Designing a nanobody against a cyanobacterial GGDEF domain

This site poses a problem of mixed chemistry: greasy side chains on helices and strands lie close to charged ones, and a binder must cover the former without leaving the latter buried and unpaired. The target is a GGDEF domain-containing protein from Cyanophyceae, possibly just one domain of it, and the binder is a 125-residue nanobody. All structures and outcomes here are computed, with effects judged by comparing predicted interfaces, and none is measured.

Target sequence: MPNRTWFNQQLSLAIDQAEKNQGQLAVLFLDLDRFKTINDTLGHAIGDQVLQQATQRLQQIMNNQDLIARWGGDEFTLILTNLTTLTEVERLAQRLEAALKPPFLINYQELYVTSSIGIALYPRMAVI

Starting nanobody: QVQLVESGGGLVQAGGSLRLACIASGRTSSIFTMAWFRQAPGKEREFVAAILLFIGRTYYGESVKGRFTISRDNAKNTVYLQMNRLKPEDTAVYFCAALRGFVGPNPSPSDFDFWGQGTQVTVSS

Folding the sequences together gives this model.
């Protein structure tokens, strides 16, 4: 999984491209809620499987041109470049959250994990 | 292409408060993170606080947690640093920094693209 440094490099390139094309992009920060509790209670091996399965679910929702990176232990960042409206970004965020709601099946255990998503838009919202 | 201007520095007695401001101008539409660093004489720049402008997430250096608060006014392209319960050890030049990206906890100066000129804060005992 790409890391934080790679992500910021790709974001800089995407901003430059959007600037040239007068285009838009969005960055999503996705956190897994209470992930530390999973690690502390069930161990890091189970926590790693949760992260792996969460990644797979998120990638199934994303388009081929969208980018995802592991930002930290329980955080993912996404760059979305084929956007036409803020409504599309919000709708995608809702789909990403919904994809994580079904329980994760790990060693015959059902684990419920919720998520939180922050959204940043390029260009920054202009004053009208 | 982005200019950062700090203000609000000065001389204050230990236990006092100051509020710094940093105003961003120029091509600010791609700035997602702003931060404060400080540098005492003979020392390297130390991380103080950062804010992810649209998300509102904040990070603090360990030496300032609970005493300093970073905040933003996105309409004015301004971030603030409220500094309470100041100590002589807080004496430094405080620099505003900005990035066309995001940071996690405890970022380094090399993570940031744009820098202000700095404002002096002096805390007397």
């Amino acid at each position: 999984m790409p890391n934080r440094t790679w992500f910021n490099q790709q974001l800089s390139l995407a901003i430059d491209q959007a600037e040239k094309n007068q285009g838009q992009l969005a960055v999503l920060f996705l956190d897994l809620d209470r992930f530390k509790t999973i690690n502390d209670t069930l161990g890091h091996a189970i926590g790693d499987q949760v992260l792996q399965q969460a990644t797979q679910r998120l990638q199934q929702i994303m388009n081929n041109q969208d980018l995802i990176a592991r930002w930290g232990g329980d955080e993912f960042t996404l760059i979305l470049t084929n956007l036409t409206t803020l409504t599309e970004v919000e709708r995608l965020a809702q789909r990403l959250e919904a994809a994580l709601k079904p329980p994760f099946l790990i060693n015959y255990q059902e684990l419920y994990v919720t998520s939180s998503i922050g959204i940043a838009l390029y260009p920054r919202m202009a004053v009208i | 292409q982005v200019q950062l201007v700090e203000s609000g520095g000065g001389l204050v007695q230990a236990g006092g408060s100051l509020r710094l401001a940093c105003i961003a101008s120029g091509r600010t539409s791609s700035i997602f993170t702003m931060a404060w660093f400080r540098q005492a004489p003979g020392k390297e720049r130390e991380f103080v606080a950062a804010i992810l402008l649209f998300i509102g997430r904040t990070y603090y250096g360990e030496s300032v947690k609970g005493r300093f608060t970073i905040s933003r006014d996105n309409a004015k392209n301004t971030v603030y640093l409220q500094m309470n319960r100041l100590k002589p050890e807080d004496t430094a030049v405080y620099f505003c920094a900005a990035l066309r990206g995001f940071v996690g906890p405890n970022p380094s100066p090399s993570d940031f693209d744009f820098w202000g000129q700095g404002t002096q804060v002096t805390v007397s005992s």

Residues are numbered sequentially along each chain, without an antibody numbering scheme. Each trial mutates the baseline, the best nanobody so far.

Problem: What does I31F do in CDR1?

Solution: It comes out behind in the prediction. The binder's Ile31 hydrogen-bonds through its backbone to the target's Arg124, whereas the variant has no reliable binding pose. The ring may be too bulky for this loop conformation, though the contacts do not establish that.

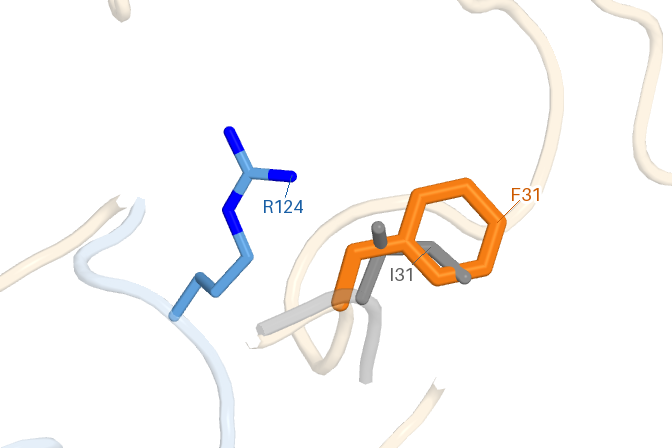
I31F near the target's Arg124, overlaid on the earlier pose, with the old side chain gray, the new one orange and target residues blue. The close-ups each come from a single predicted structure, whose polar contacts are dashed; a bond that most other predictions lack is treated as absent in the text.

Problem: How does the same exchange fare in CDR2, as I55F?

Solution: This one comes out ahead in the prediction and becomes the baseline. Isoleucine touches only the target's Phe29, while phenylalanine also reaches Gly118, Ile119 and Ala120. A broad, flat ring probably suits these strands because glycine and alanine leave room for it.

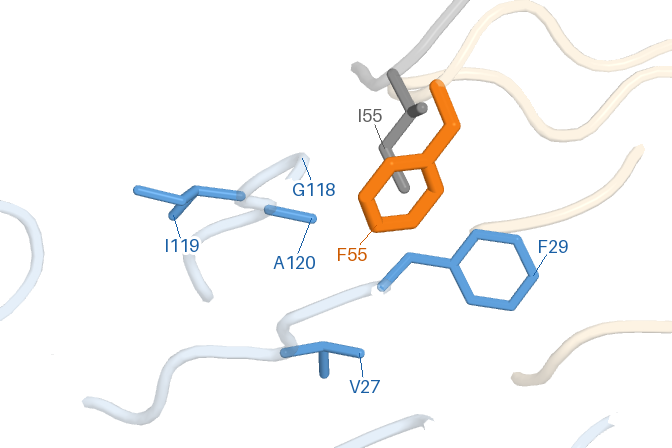
I55F with the target's Val27, Phe29, Gly118, Ile119 and Ala120.

Problem: What if F55I is combined with F102G in CDR3?

Solution: The pair falls behind in the prediction, with no dependable pose. The binder's Phe102 had rested against the target's Phe7, Leu11, Val27 and Trp71, and glycine has no side chain to offer them. Since this variant is simply the starting design plus F102G, that nonpolar contact probably matters.

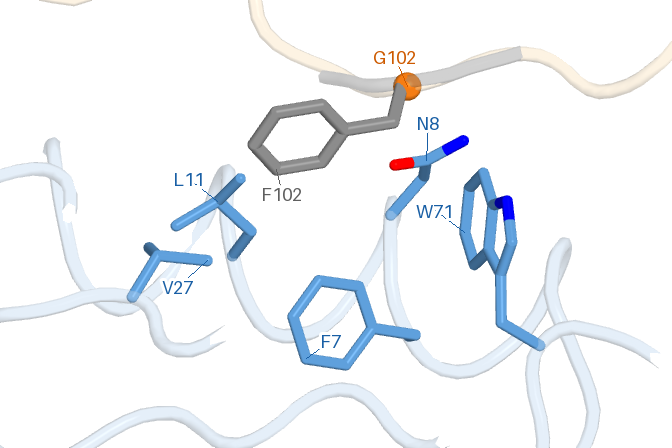
F102G overlaid on the earlier pose, with the target's Phe7, Asn8, Leu11, Val27 and Trp71.

Problem: What comes of G101L, also in CDR3?

Solution: The prediction puts it behind. Glycine only grazes the target's Asn8 and Leu11, and leucine presses on both and on Ser12. However, the binder's Arg100 loses its hold on the target's Ser12 and Ile15, though it gains a salt bridge to Glu19. The added bulk seems to displace its neighbours.

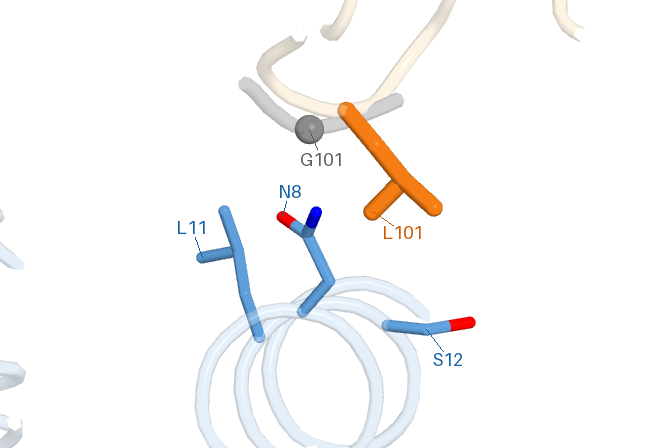
G101L with the target's Asn8, Leu11 and Ser12.

Problem: How does F102Y, which adds one hydroxyl, compare?

Solution: It comes out behind in the prediction, and its pose is uncertain. The original ring sits among the target's Phe7, Leu11, Val27 and Trp71, where a hydroxyl would plausibly lack space or a hydrogen-bonding partner.

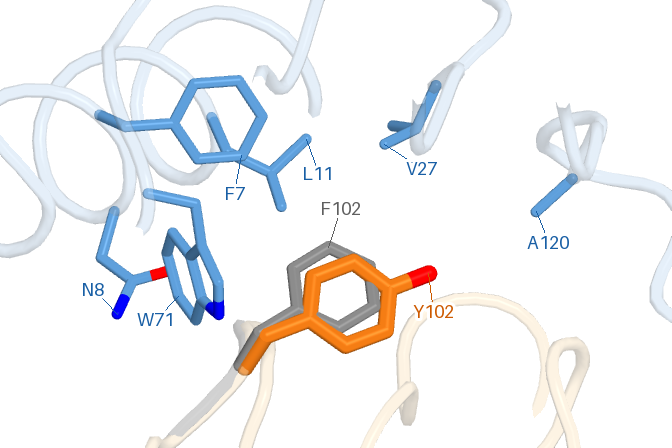
F102Y with the target's Phe7, Leu11, Val27 and Trp71.

Problem: And F102M?

Solution: Methionine moves ahead in the prediction and joins the baseline. It keeps the contacts with the target's Phe7, Val27 and Trp71 and the backbone hydrogen bond to Asn8, trading Leu11 for Phe29. The binder's Phe32 and Phe55 now reach the target's Val27 too, so a flexible nonpolar chain may let the surrounding rings settle closer.

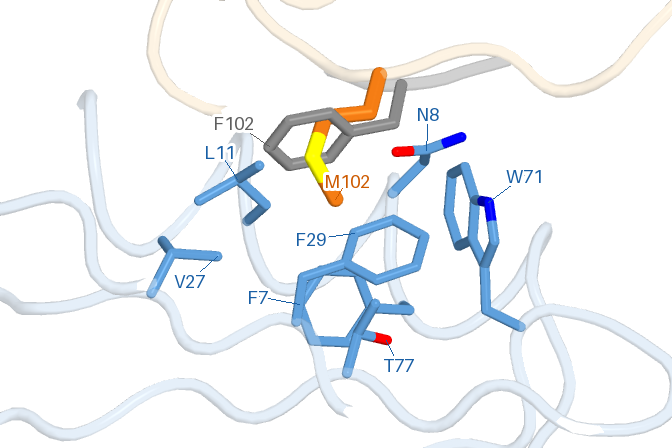
F102M with the target's Phe7, Asn8, Val27, Phe29 and Trp71.

Problem: What do R57K and Y59L do together in CDR2?

Solution: They land far behind in the prediction. The binder's Arg57 lies against the target's Phe29 and forms salt bridges with Asp31 and Glu75, while lysine keeps only Glu75. At binder position 59, a faint contact with the target's Trp71 disappears. Arginine's broad charged group probably spans two acids better, but the mutations are not tested separately.

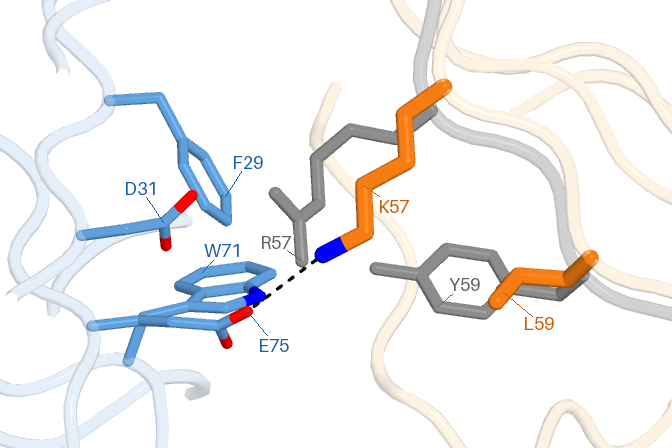
R57K and Y59L with the target's Phe29, Asp31, Trp71 and Glu75.

Problem: What does F55I do alone, with the binder's Met102 in place?

Solution: The prediction leaves it far behind, without a trustworthy pose. The binder's Phe55 now covers the target's Val27, Leu28, Phe29, Gly118, Ile119 and Ala120, a stretch that the shorter, branched isoleucine presumably cannot span.

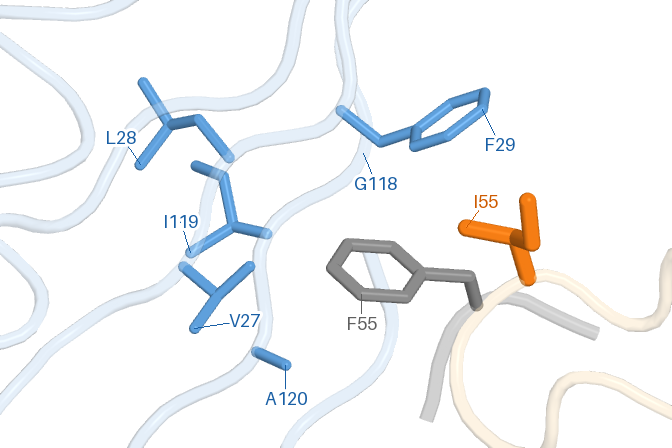
F55I with the target's Val27 to Phe29 and Gly118 to Ala120.

Problem: What if S29I in CDR1 accompanies F55I?

Solution: This pair also comes out far behind in the prediction, and no convincing pose emerges. The binder's Ser29 had only brushed the target's Tyr122. Removing the binder's Phe55 is enough for such a drop, so little can be learned about S29I.

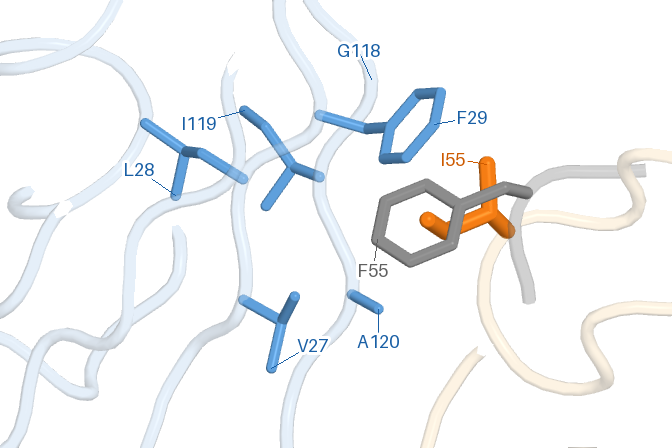
F55I with the target's Val27, Phe29, Ile119 and Ala120.

Problem: How do Y59Q in CDR2 and G104W in CDR3 fare?

Solution: Together they trail far behind in the prediction and yield no reliable pose. Both original residues lightly touch the target's Trp71, and the binder's Gly104 also skims its Arg4. Tryptophan might crowd that edge, or the tyrosine might support the loops, but the contacts cannot tell us.

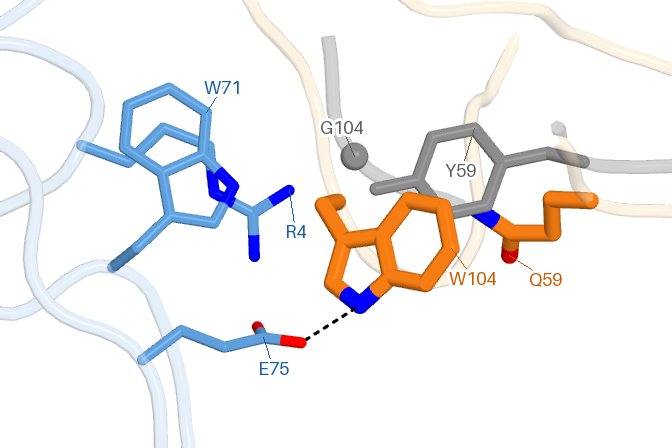
G104W and Y59Q with the target's Arg4, Trp71 and Glu75.

Problem: What follows from S30Y in CDR1 with F55Q?

Solution: The variant comes out behind in the prediction. The binder's Tyr30 adds the target's Ile15, Glu19 and Pro123 to serine's contact with Tyr122. Its Gln55, however, touches only the target's Phe29 and Glu75, and its Arg57 loses the bridge to the target's Asp31. A polar amide probably suits the greasy strands poorly, though neither mutation is isolated.

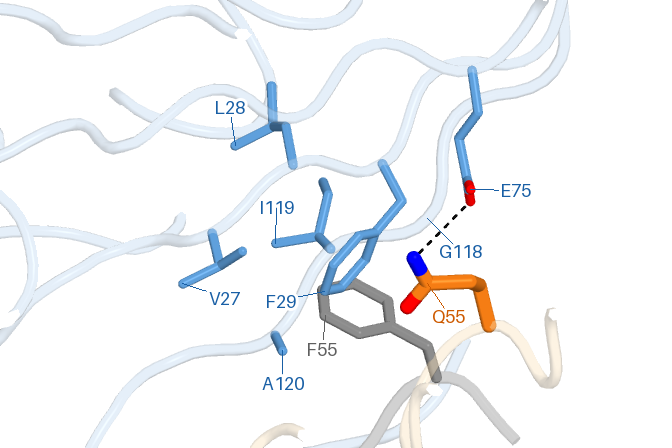
F55Q with the target's Val27, Phe29, Glu75 and Ala120.

Problem: What about F32V in CDR1 with M102L?

Solution: The prediction places them far behind, with the pose left in doubt. The binder's Phe32 had touched the target's Ile15 and Val27, the latter shared with the binder's Met102. Both replacements are nonpolar but shorter and branched, so reach and shape may matter at either position.

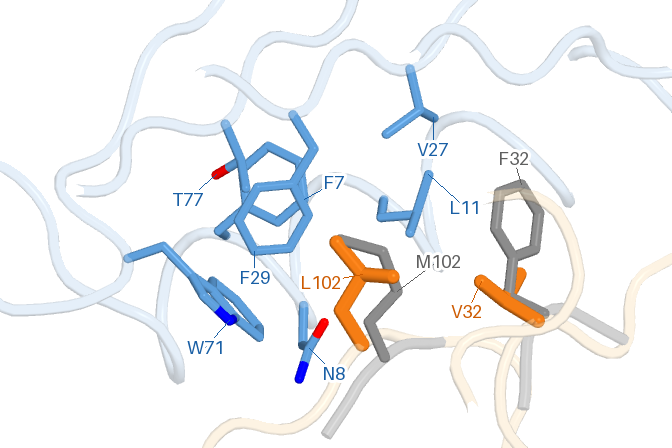
M102L and F32V with the target's Phe7, Leu11, Val27, Phe29 and Trp71.

Problem: What is the effect of S30R with L99F in CDR3?

Solution: They come out far ahead in the prediction, and both enter the baseline. Where serine touched only the target's Tyr122, arginine also lies along Ile15, hydrogen-bonds to Ser12 and forms salt bridges with Asp16 and Glu19, which the binder's Arg100 relinquishes. The binder's Phe99 meets the target's Asn8, where leucine had no lasting contact. Arginine's long stem and charged tip appear to match this greasy, acidic helix, but the gain belongs to the pair.

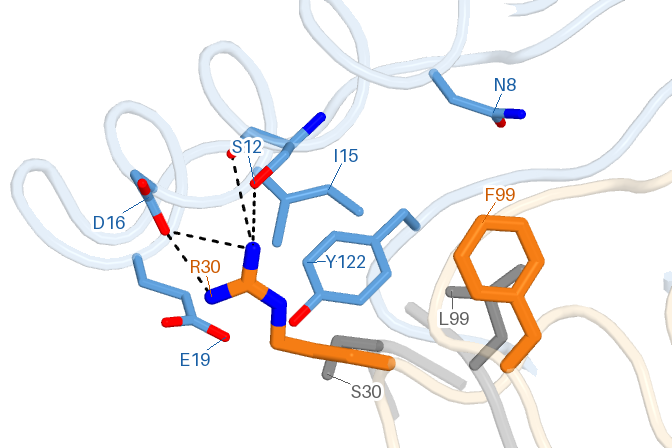
S30R and L99F with the target's Asn8, Ser12, Ile15, Asp16, Glu19 and Tyr122.

Problem: What does V103D do in CDR3?

Solution: It drops behind in the prediction. Valine grazes the target's Trp71, and aspartate grazes Arg4 as well but forms no salt bridge. The binder's Arg30 also loses the target's Tyr122. The new charge may give up water without gaining a firm partner.

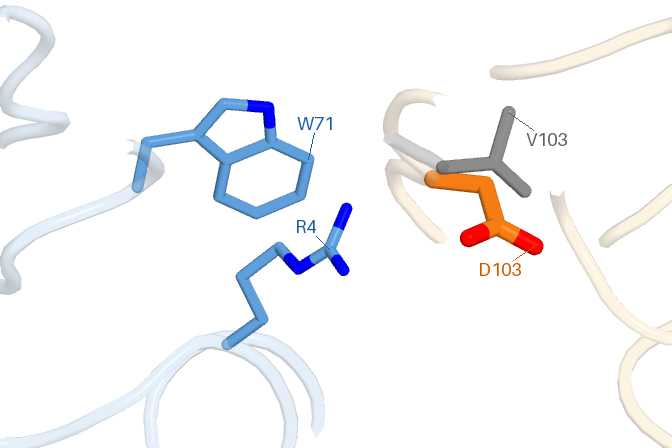
V103D with the target's Arg4 and Trp71.

Problem: How does R27Y in CDR1 compare?

Solution: It comes out about level in the prediction, so the baseline stays. The binder's Arg27 hardly touches the target's Glu19 by now, and tyrosine hydrogen-bonds to it. Such a bond at the rim may do little more than replace one to water.

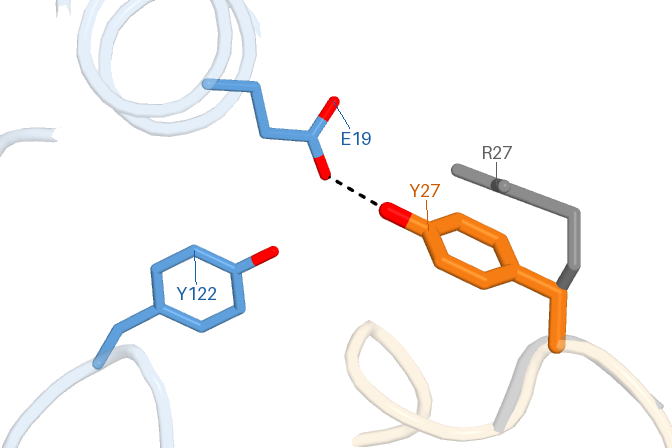
R27Y with the target's Glu19 and Tyr122.

Problem: What happens with F55L?

Solution: Leucine comes out behind in the prediction. It retains the target's Phe29, Gly118, Ile119 and Ala120 but misses Val27 and Leu28, and the binder's Arg30 loses the target's Ser12 and Tyr122. The smaller side chain seems to seat the whole nanobody less well.

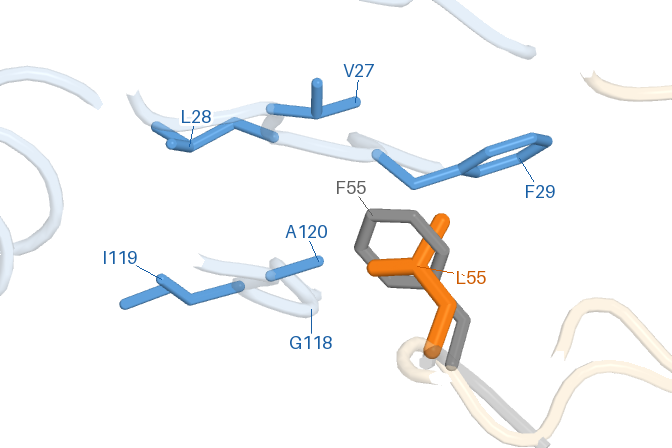
F55L with the target's Val27 to Phe29 and Gly118 to Ala120.

The best design carries S30R, I55F, L99F and F102M. It comes out far ahead of the start in the prediction, with a confidently modelled interface.

Final nanobody: QVQLVESGGGLVQAGGSLRLACIASGRTSRIFTMAWFRQAPGKEREFVAAILLFFGRTYYGESVKGRFTISRDNAKNTVYLQMNRLKPEDTAVYFCAAFRGMVGPNPSPSDFDFWGQGTQVTVSS

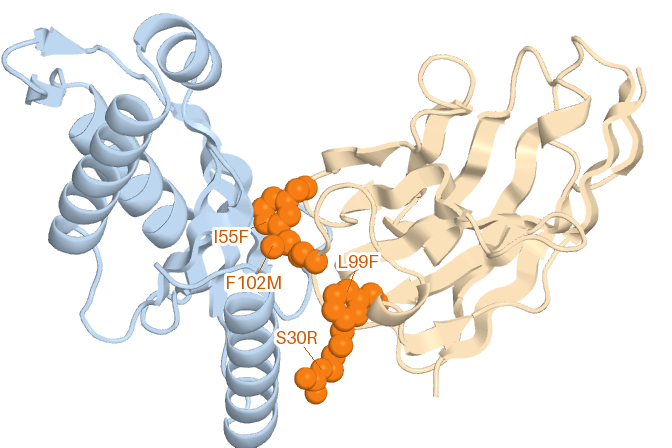
The final complex, target pale blue and binder pale orange, with side chains that differ from the start as orange spheres.

For this target, the predictions favor a nonpolar centre flanked by arginines. The centre takes phenylalanine at binder position 55, across the target's strands, and flexible methionine at 102, against its Phe7, Phe29 and Trp71. The binder's Arg30 pairs with the target's Asp16 and Glu19, and its Arg57 with Asp31 and Glu75. Those arginines, the binder's Phe99, and its Phe32 on the target's Leu11 and Ile15 are supported only by combined mutations.

On the binder, the predictions argue against smaller side chains at 55, tyrosine or glycine at 102, added bulk at 31 or 101, and aspartate at 103.